Side-chain changes in a minibinder against ClpB

The site on this target, Clp protease ClpB from Gammaproteobacteria (possibly a single domain of it), posed a problem of mixed chemistry. Leucines and a methionine lay among prolines, histidines and charged residues, so a binder had to cover nonpolar surface while accommodating the polar groups around it. All structures and outcomes here are a structural model's predictions, plausible but never checked by measurement.

Target sequence: MAGPVVDLDVSDLEPPEPLLRTLAALKQLPEGHYLRMIHRMKPHLLYEHLPDLGFLADTREGRDGRCEVYLWREGDAAAAQAASQASAGLPPWRE

Starting binder, 81 residues: SLSVEQLAEKIKAVNSKFKARGGKMTVSELMRIAQEEQGFSREEAIFAVEAVFWVHDLKMSEEEAEAVFRRTAEFIAKLRQ

Predicted starting complex, target first:
Amino acid sequence: MAGPVVDLDVSDLEPPEPLLRTLAALKQLPEGHYLRMIHRMKPHLLYEHLPDLGFLADTREGRDGRCEVYLWREGDAAAAQAASQASAGLPPWRE
Amino acid sequence: SLSVEQLAEKIKAVNSKFKARGGKMTVSELMRIAQEEQGFSREEAIFAVEAVFWVHDLKMSEEEAEAVFRRTAEFIAKLRQ
């Protein structure tokens, strides 16, 4: 049974593709789902878009050292809870 | 209209400001520089500044950074069409 995660791995892509692909995925994100975006670095410019788009983010260090960004629609309690459960075992992203 | 090379030089100029500050500038500061000093629209500045952070965070060589800036400039040129 498919879970509430939409996976997007942009870690092999170069600008502008990581940002473009992430914004496109957020636009299509179903209710009750969160996006797990895998990146080589913190997506600095993405966060500037999130308030206007109505999304929240939680940025974690993945077990392989890559950046894992968990994204969900503000007000989507099911997505928020699922994202929190999925990210709970990971430390906050390093600076 | 500006060429891809001219656009890439503008992105490089934003990067030079970032490097001169030791990579200690905020997104807001870099966005302002890209828009006010280099004439990028807000949408264009988003991608230019993303490229600048990209080359910084991944510790790219000058040669690698110029390739990123050219690719970004190509994208910005398409936005202007």

The starting design engaged the target mainly through helix 3, with support from helices 2 and 4. It covered the target's loops around Pro15 and Met41 and the helical residues Leu19, Leu20 and Leu45. Each variant was made from the running best and compared with it.

1. F75H ranked far lower than the start and was dropped. In binder helix 4, Phe75 had rested against the target's Pro16 and Leu20, and histidine reached the same residues. The contacts alone did not explain the drop, but a smaller, more polar ring probably covered this nonpolar patch less well.

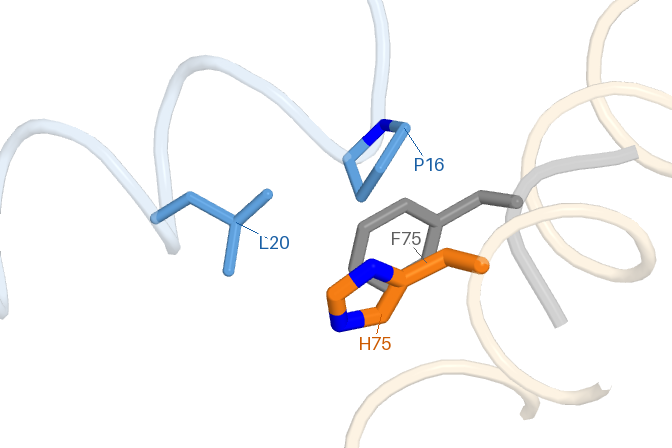
F75H is shown with the old side chain in gray, the new one in orange and target residues Pro16 and Leu20 in blue. Dashes in these pictures mark polar contacts in a single prediction; the discussion ignores those that don't recur across predictions.

2. I46L+A51K, both in helix 3, was far inferior by the score and was discarded. Binder Leu46 kept the target's Leu45 but lost His49. Where Ala51 had only grazed target Pro15, lysine lay against it and hydrogen-bonded to its backbone, and binder Glu50 also reached that proline. However, binder Phe47 lost the target's Leu19 and Leu20, and Val49 lost Leu45. The new bond apparently did not repay the lost nonpolar contact.

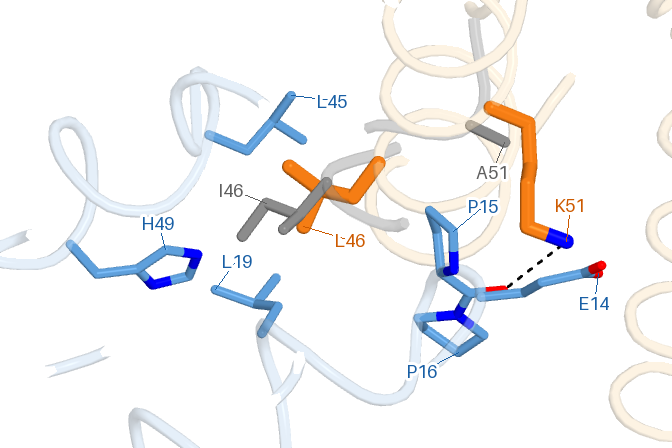
I46L+A51K is shown with target Glu14, Pro15, Pro16, Leu19, Leu45 and His49.

3. With F53L, computed binding went down sharply, and the start remained the running best. Phe53, in binder helix 3, had lain against the target's His44 and Leu45; with leucine, the model could not place the binder reliably. Leucine is also hydrophobic, so the ring's size and flat face probably mattered.

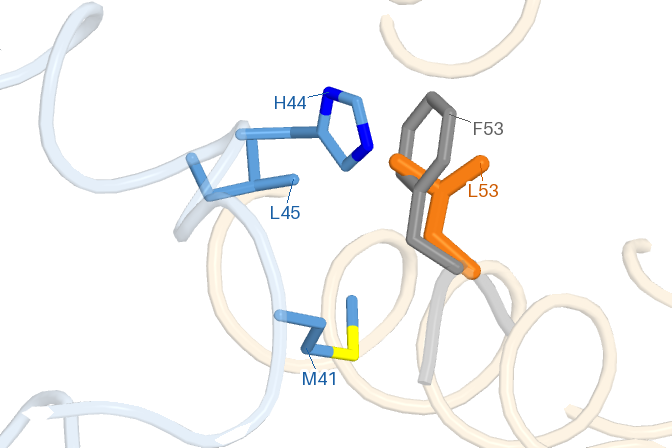
F53L is shown with target Met41, His44 and Leu45.

4. M31L+F53S+V68M also ranked far lower and was set aside. Binder Met31, in helix 2, had only brushed target Leu45, while Val68, in helix 4, had touched Pro15. The variant had no dependable placement. Removing the Phe53 ring could have been enough, given variant 3, though the other changes may have contributed.

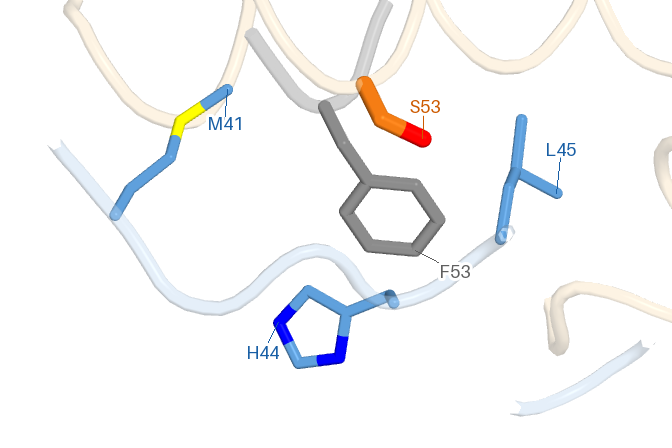
F53S is shown with target Met41, His44 and Leu45.

5. R42P+I46L+E50P proved far inferior by the score and was not kept. Binder Arg42 had made no lasting target contact, but Ile46 had touched the target's Leu45 and His49, and Glu50 had met Leu45 and hydrogen-bonded to its backbone. The binding geometry became uncertain. Proline lacks a backbone NH, so the new prolines may have distorted helix 3.

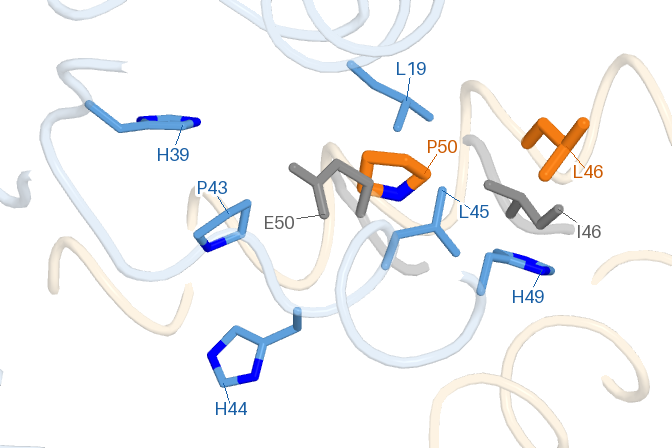
I46L and E50P are shown with target residues including Leu19, His44, Leu45 and His49.

6. F47H+V68I ranked higher and became the running best. Binder Phe47 had covered the target's Pro16, Leu19 and Leu20, whereas histidine touched only Leu20. Binder Ile68 met target Glu14, where valine had met Pro15, and Glu50 lost its backbone hydrogen bond to target Leu45. These contacts did not account for the gain, and neither change was tested alone.

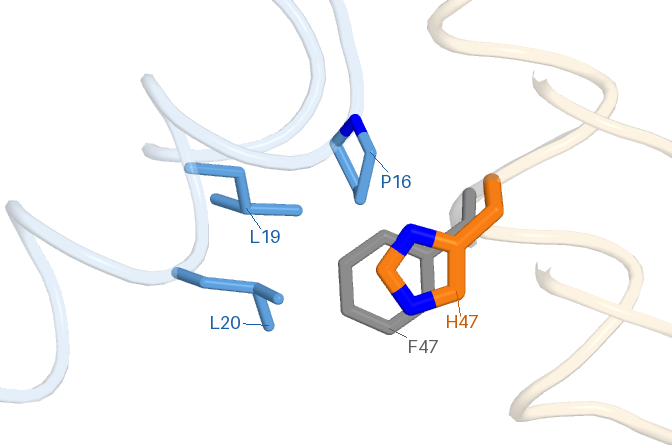
F47H is shown with target Pro16, Leu19 and Leu20.

7. Computed binding went up with R21N+R32E+T72V, and all three changes were carried forward. Binder positions 21 and 32, in helices 1 and 2, had no steady hold on the target before or after. In helix 4, Thr72 had just skimmed target Pro15, while valine settled against it; binder His47 also reached Pro16. Trading a hydroxyl for a methyl plausibly suited the proline ring, although the other changes removed positive charge and could have helped too.

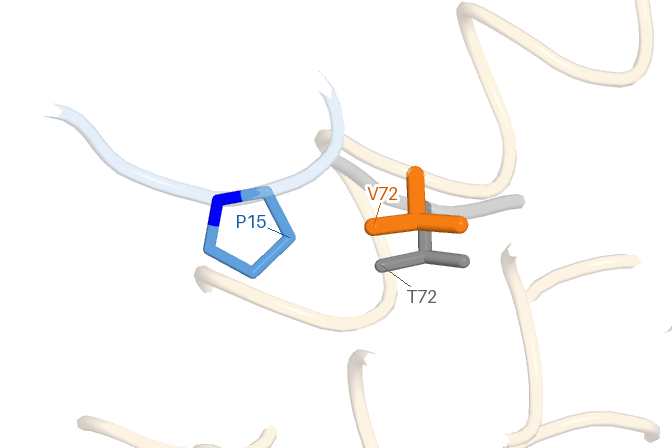
T72V is shown with target Pro15.

8. I46W+E50I+L58F ranked far below the running best and was dropped. Along helix 3, Ile46 and Glu50 had flanked the target's Leu45, and Leu58 had met Arg40 and Met41. The model found no trustworthy arrangement for the variant. Bulkier rings and the loss of a charged group may both have upset the fit.

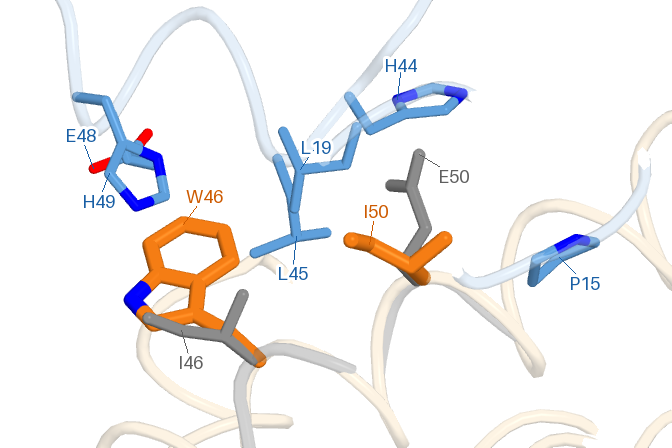
E50I and I46W, laid onto the earlier design's pose, are shown with target residues including Leu19, Leu45, Glu48 and His49.

9. W54Y was superior by the score and became the running best. In helix 3, Trp54 had touched the target's Glu14, Pro15, His39, Arg40 and Met41. Tyrosine gave up His39, kept Glu14, Pro15 and Met41, and formed a hydrogen bond to Arg40. The gain belonged to this single change, probably because a hydroxyl-bearing ring served both the nonpolar and polar parts of these loops.

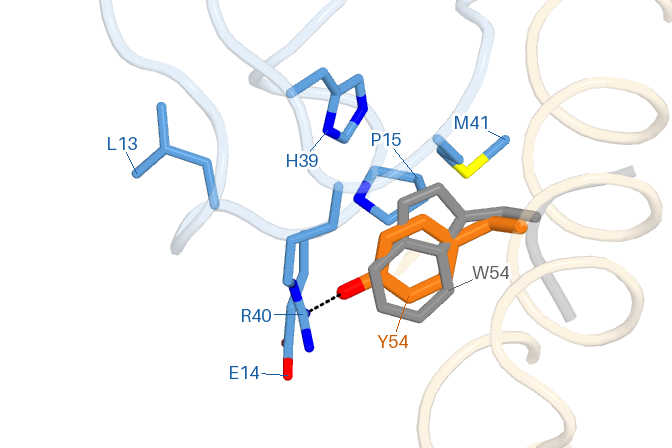
W54Y is shown with target Leu13, Glu14, Pro15, His39, Arg40 and Met41.

10. Y54F+R71D+V72I sent computed binding far down and was discarded. Binder Arg71, in helix 4, had formed a salt bridge with target Glu14 and a hydrogen bond to the Pro15 backbone. The binder now sat differently: Phe54 met the target's Leu23, Leu46, His49, Leu50 and Leu53, Asp71 hydrogen-bonded to its His49, and Ile72 left Pro15 for its Leu45 and Leu46. Losing the tyrosine hydroxyl and reversing the charge facing Glu14 may together have destabilized the original placement.

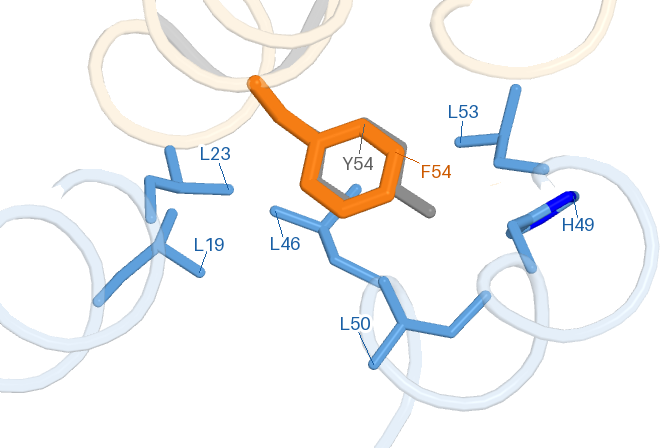
Y54F is shown with the old binder laid onto the new pose, beside target Leu19, Leu23, Leu46, His49, Leu50 and Leu53.

11. L58F ranked far lower, so leucine stayed. Phenylalanine touched the same target residues, Arg40 and Met41, but binder Tyr54 lost its hydrogen bond to Arg40. Binder Glu50 regained its bond to the target's Leu45 backbone while losing contact with Leu19. The larger ring may have crowded the Arg40 loop and disturbed the nearby tyrosine.

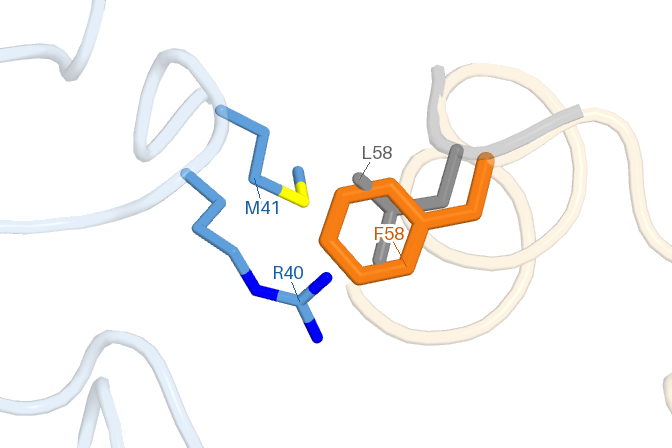
L58F is shown with target Arg40 and Met41.

12. V49I+E50D ranked about level with the running best and was not adopted. Both binder positions still touched target Leu45, although the shorter Asp50 no longer reached Leu19, and binder Val27 lost target His44. These conservative changes appeared tolerable together, perhaps because they preserved a branched hydrophobe and an acid.

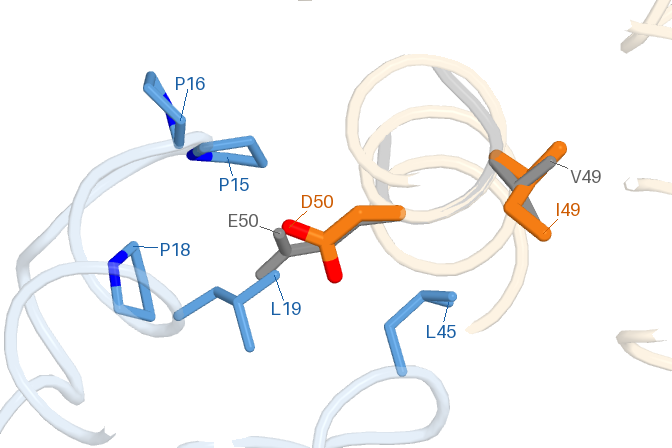
E50D and V49I are shown with target Pro15, Pro16, Pro18, Leu19 and Leu45.

13. I46Q+Y54L was far inferior by the score and was dropped. The binder took up another position, with Gln46 leaving the target's Leu45 and His49 to hydrogen-bond to Glu14 and touch Pro15. Binder Leu54 lay against target Leu19 and Leu45, away from the loops that tyrosine had bridged. As in variant 10, the binder shifted when position 54 could not hydrogen-bond, but neither variant isolated that cause.

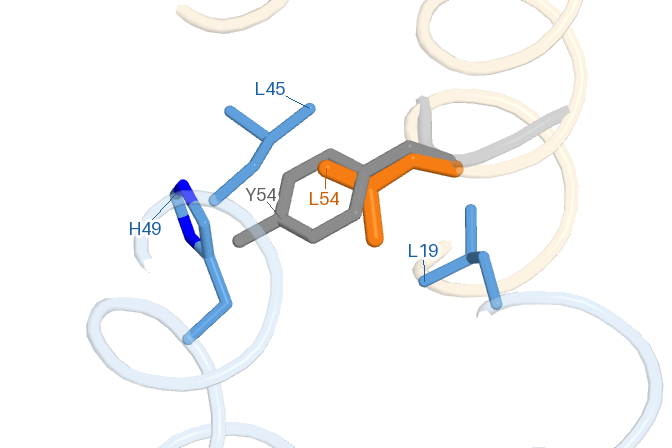
Y54L is shown with the old binder laid onto the new pose, beside target Leu19, Leu45 and His49.

14. For E50I+I68V, computed binding fell steeply, and the running best stood. Binder Glu50 had touched the target's Leu19 and Leu45, and Ile68 its Glu14 and Pro15; the variant could not be positioned with confidence. Valine at 68 had allowed a defined interface in the starting design, so suspicion fell more on Ile50, a β-branched, nonpolar residue also present in variant 8.

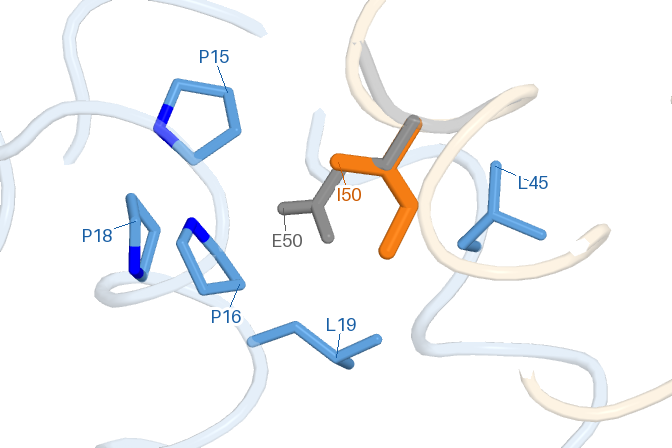
E50I, laid onto the earlier design's pose, is shown with target Pro15, Pro16, Pro18, Leu19 and Leu45.

15. E50Y+R71K+V72M ranked far lower and was not retained. Binder Tyr50 kept the target's Leu19 and Leu45, added Pro15, Pro16, Pro18 and Met41, and hydrogen-bonded to His39. Binder Met72 reached Pro16 as well as Pro15. Lys71 preserved the salt bridge to target Glu14 but lost the bond to the Pro15 backbone. That loss or crowding by the larger side chains may have outweighed the wider contact.

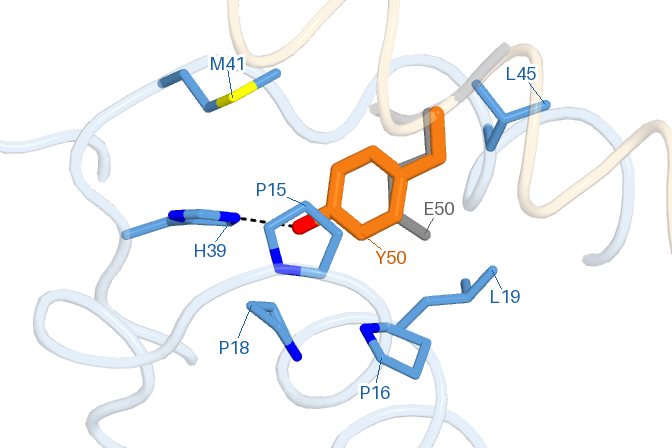
E50Y is shown with target Pro15, Pro16, Pro18, Leu19, His39, Met41 and Leu45.

16. I68R+R71V was far inferior by the score and was discarded. Binder Arg68 kept isoleucine's contacts with target Glu14 and Pro15 and took over the Glu14 salt bridge. Val71 only grazed Pro15 and could not bond to its backbone. A salt bridge from another position was apparently no substitute for the original arrangement.

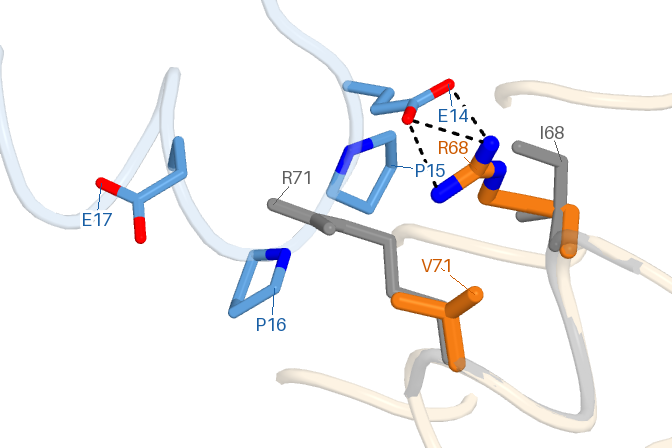
I68R+R71V is shown with target Glu14, Pro15, Pro16 and Glu17.

The best design overall was variant 9, carrying R21N+R32E+F47H+W54Y+V68I+T72V. It ranked far higher than the start, and its interface was predicted with confidence.

Final binder: SLSVEQLAEKIKAVNSKFKANGGKMTVSELMEIAQEEQGFSREEAIHAVEAVFYVHDLKMSEEEAEAIFRRVAEFIAKLRQ

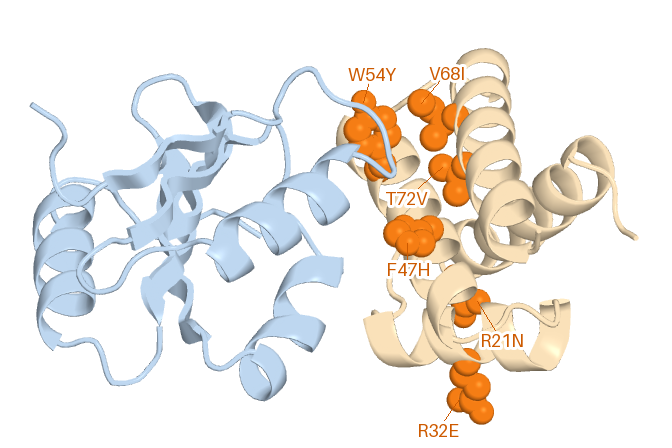
The final complex is shown with the target in pale blue, the binder in pale orange and side chains that differ from the start as orange spheres.

The predictions favored a binder whose helix 3 surrounded target Leu45 with Ile46, Val49, an acid at 50 and aromatic Phe53, with Val27 meeting the target's His44 and Glu48. At the target's Arg40–His44 loop, they favored tyrosine at 54 bonding to Arg40, leucine at 58, and the unvaried Asp57 bonding to His44. Along the target's Glu14–Leu20 stretch, the preferred set was Arg71 for both the salt bridge and the backbone bond, compact hydrophobes at 68 and 72, and Phe75, with histidine accommodated at 47.

The clearest changes to avoid, each tested alone, were leucine at 53, phenylalanine at 58 and histidine at 75. Prolines in helix 3 and replacements of Ile46 or Arg71 also fared badly, as did giving up the acid at 50 or the hydrogen bond at 54, though only in combination with other changes. Extra contacts did not reliably raise predicted binding; the model favored side chains that fitted the surface and preserved the polar links to the target's loops.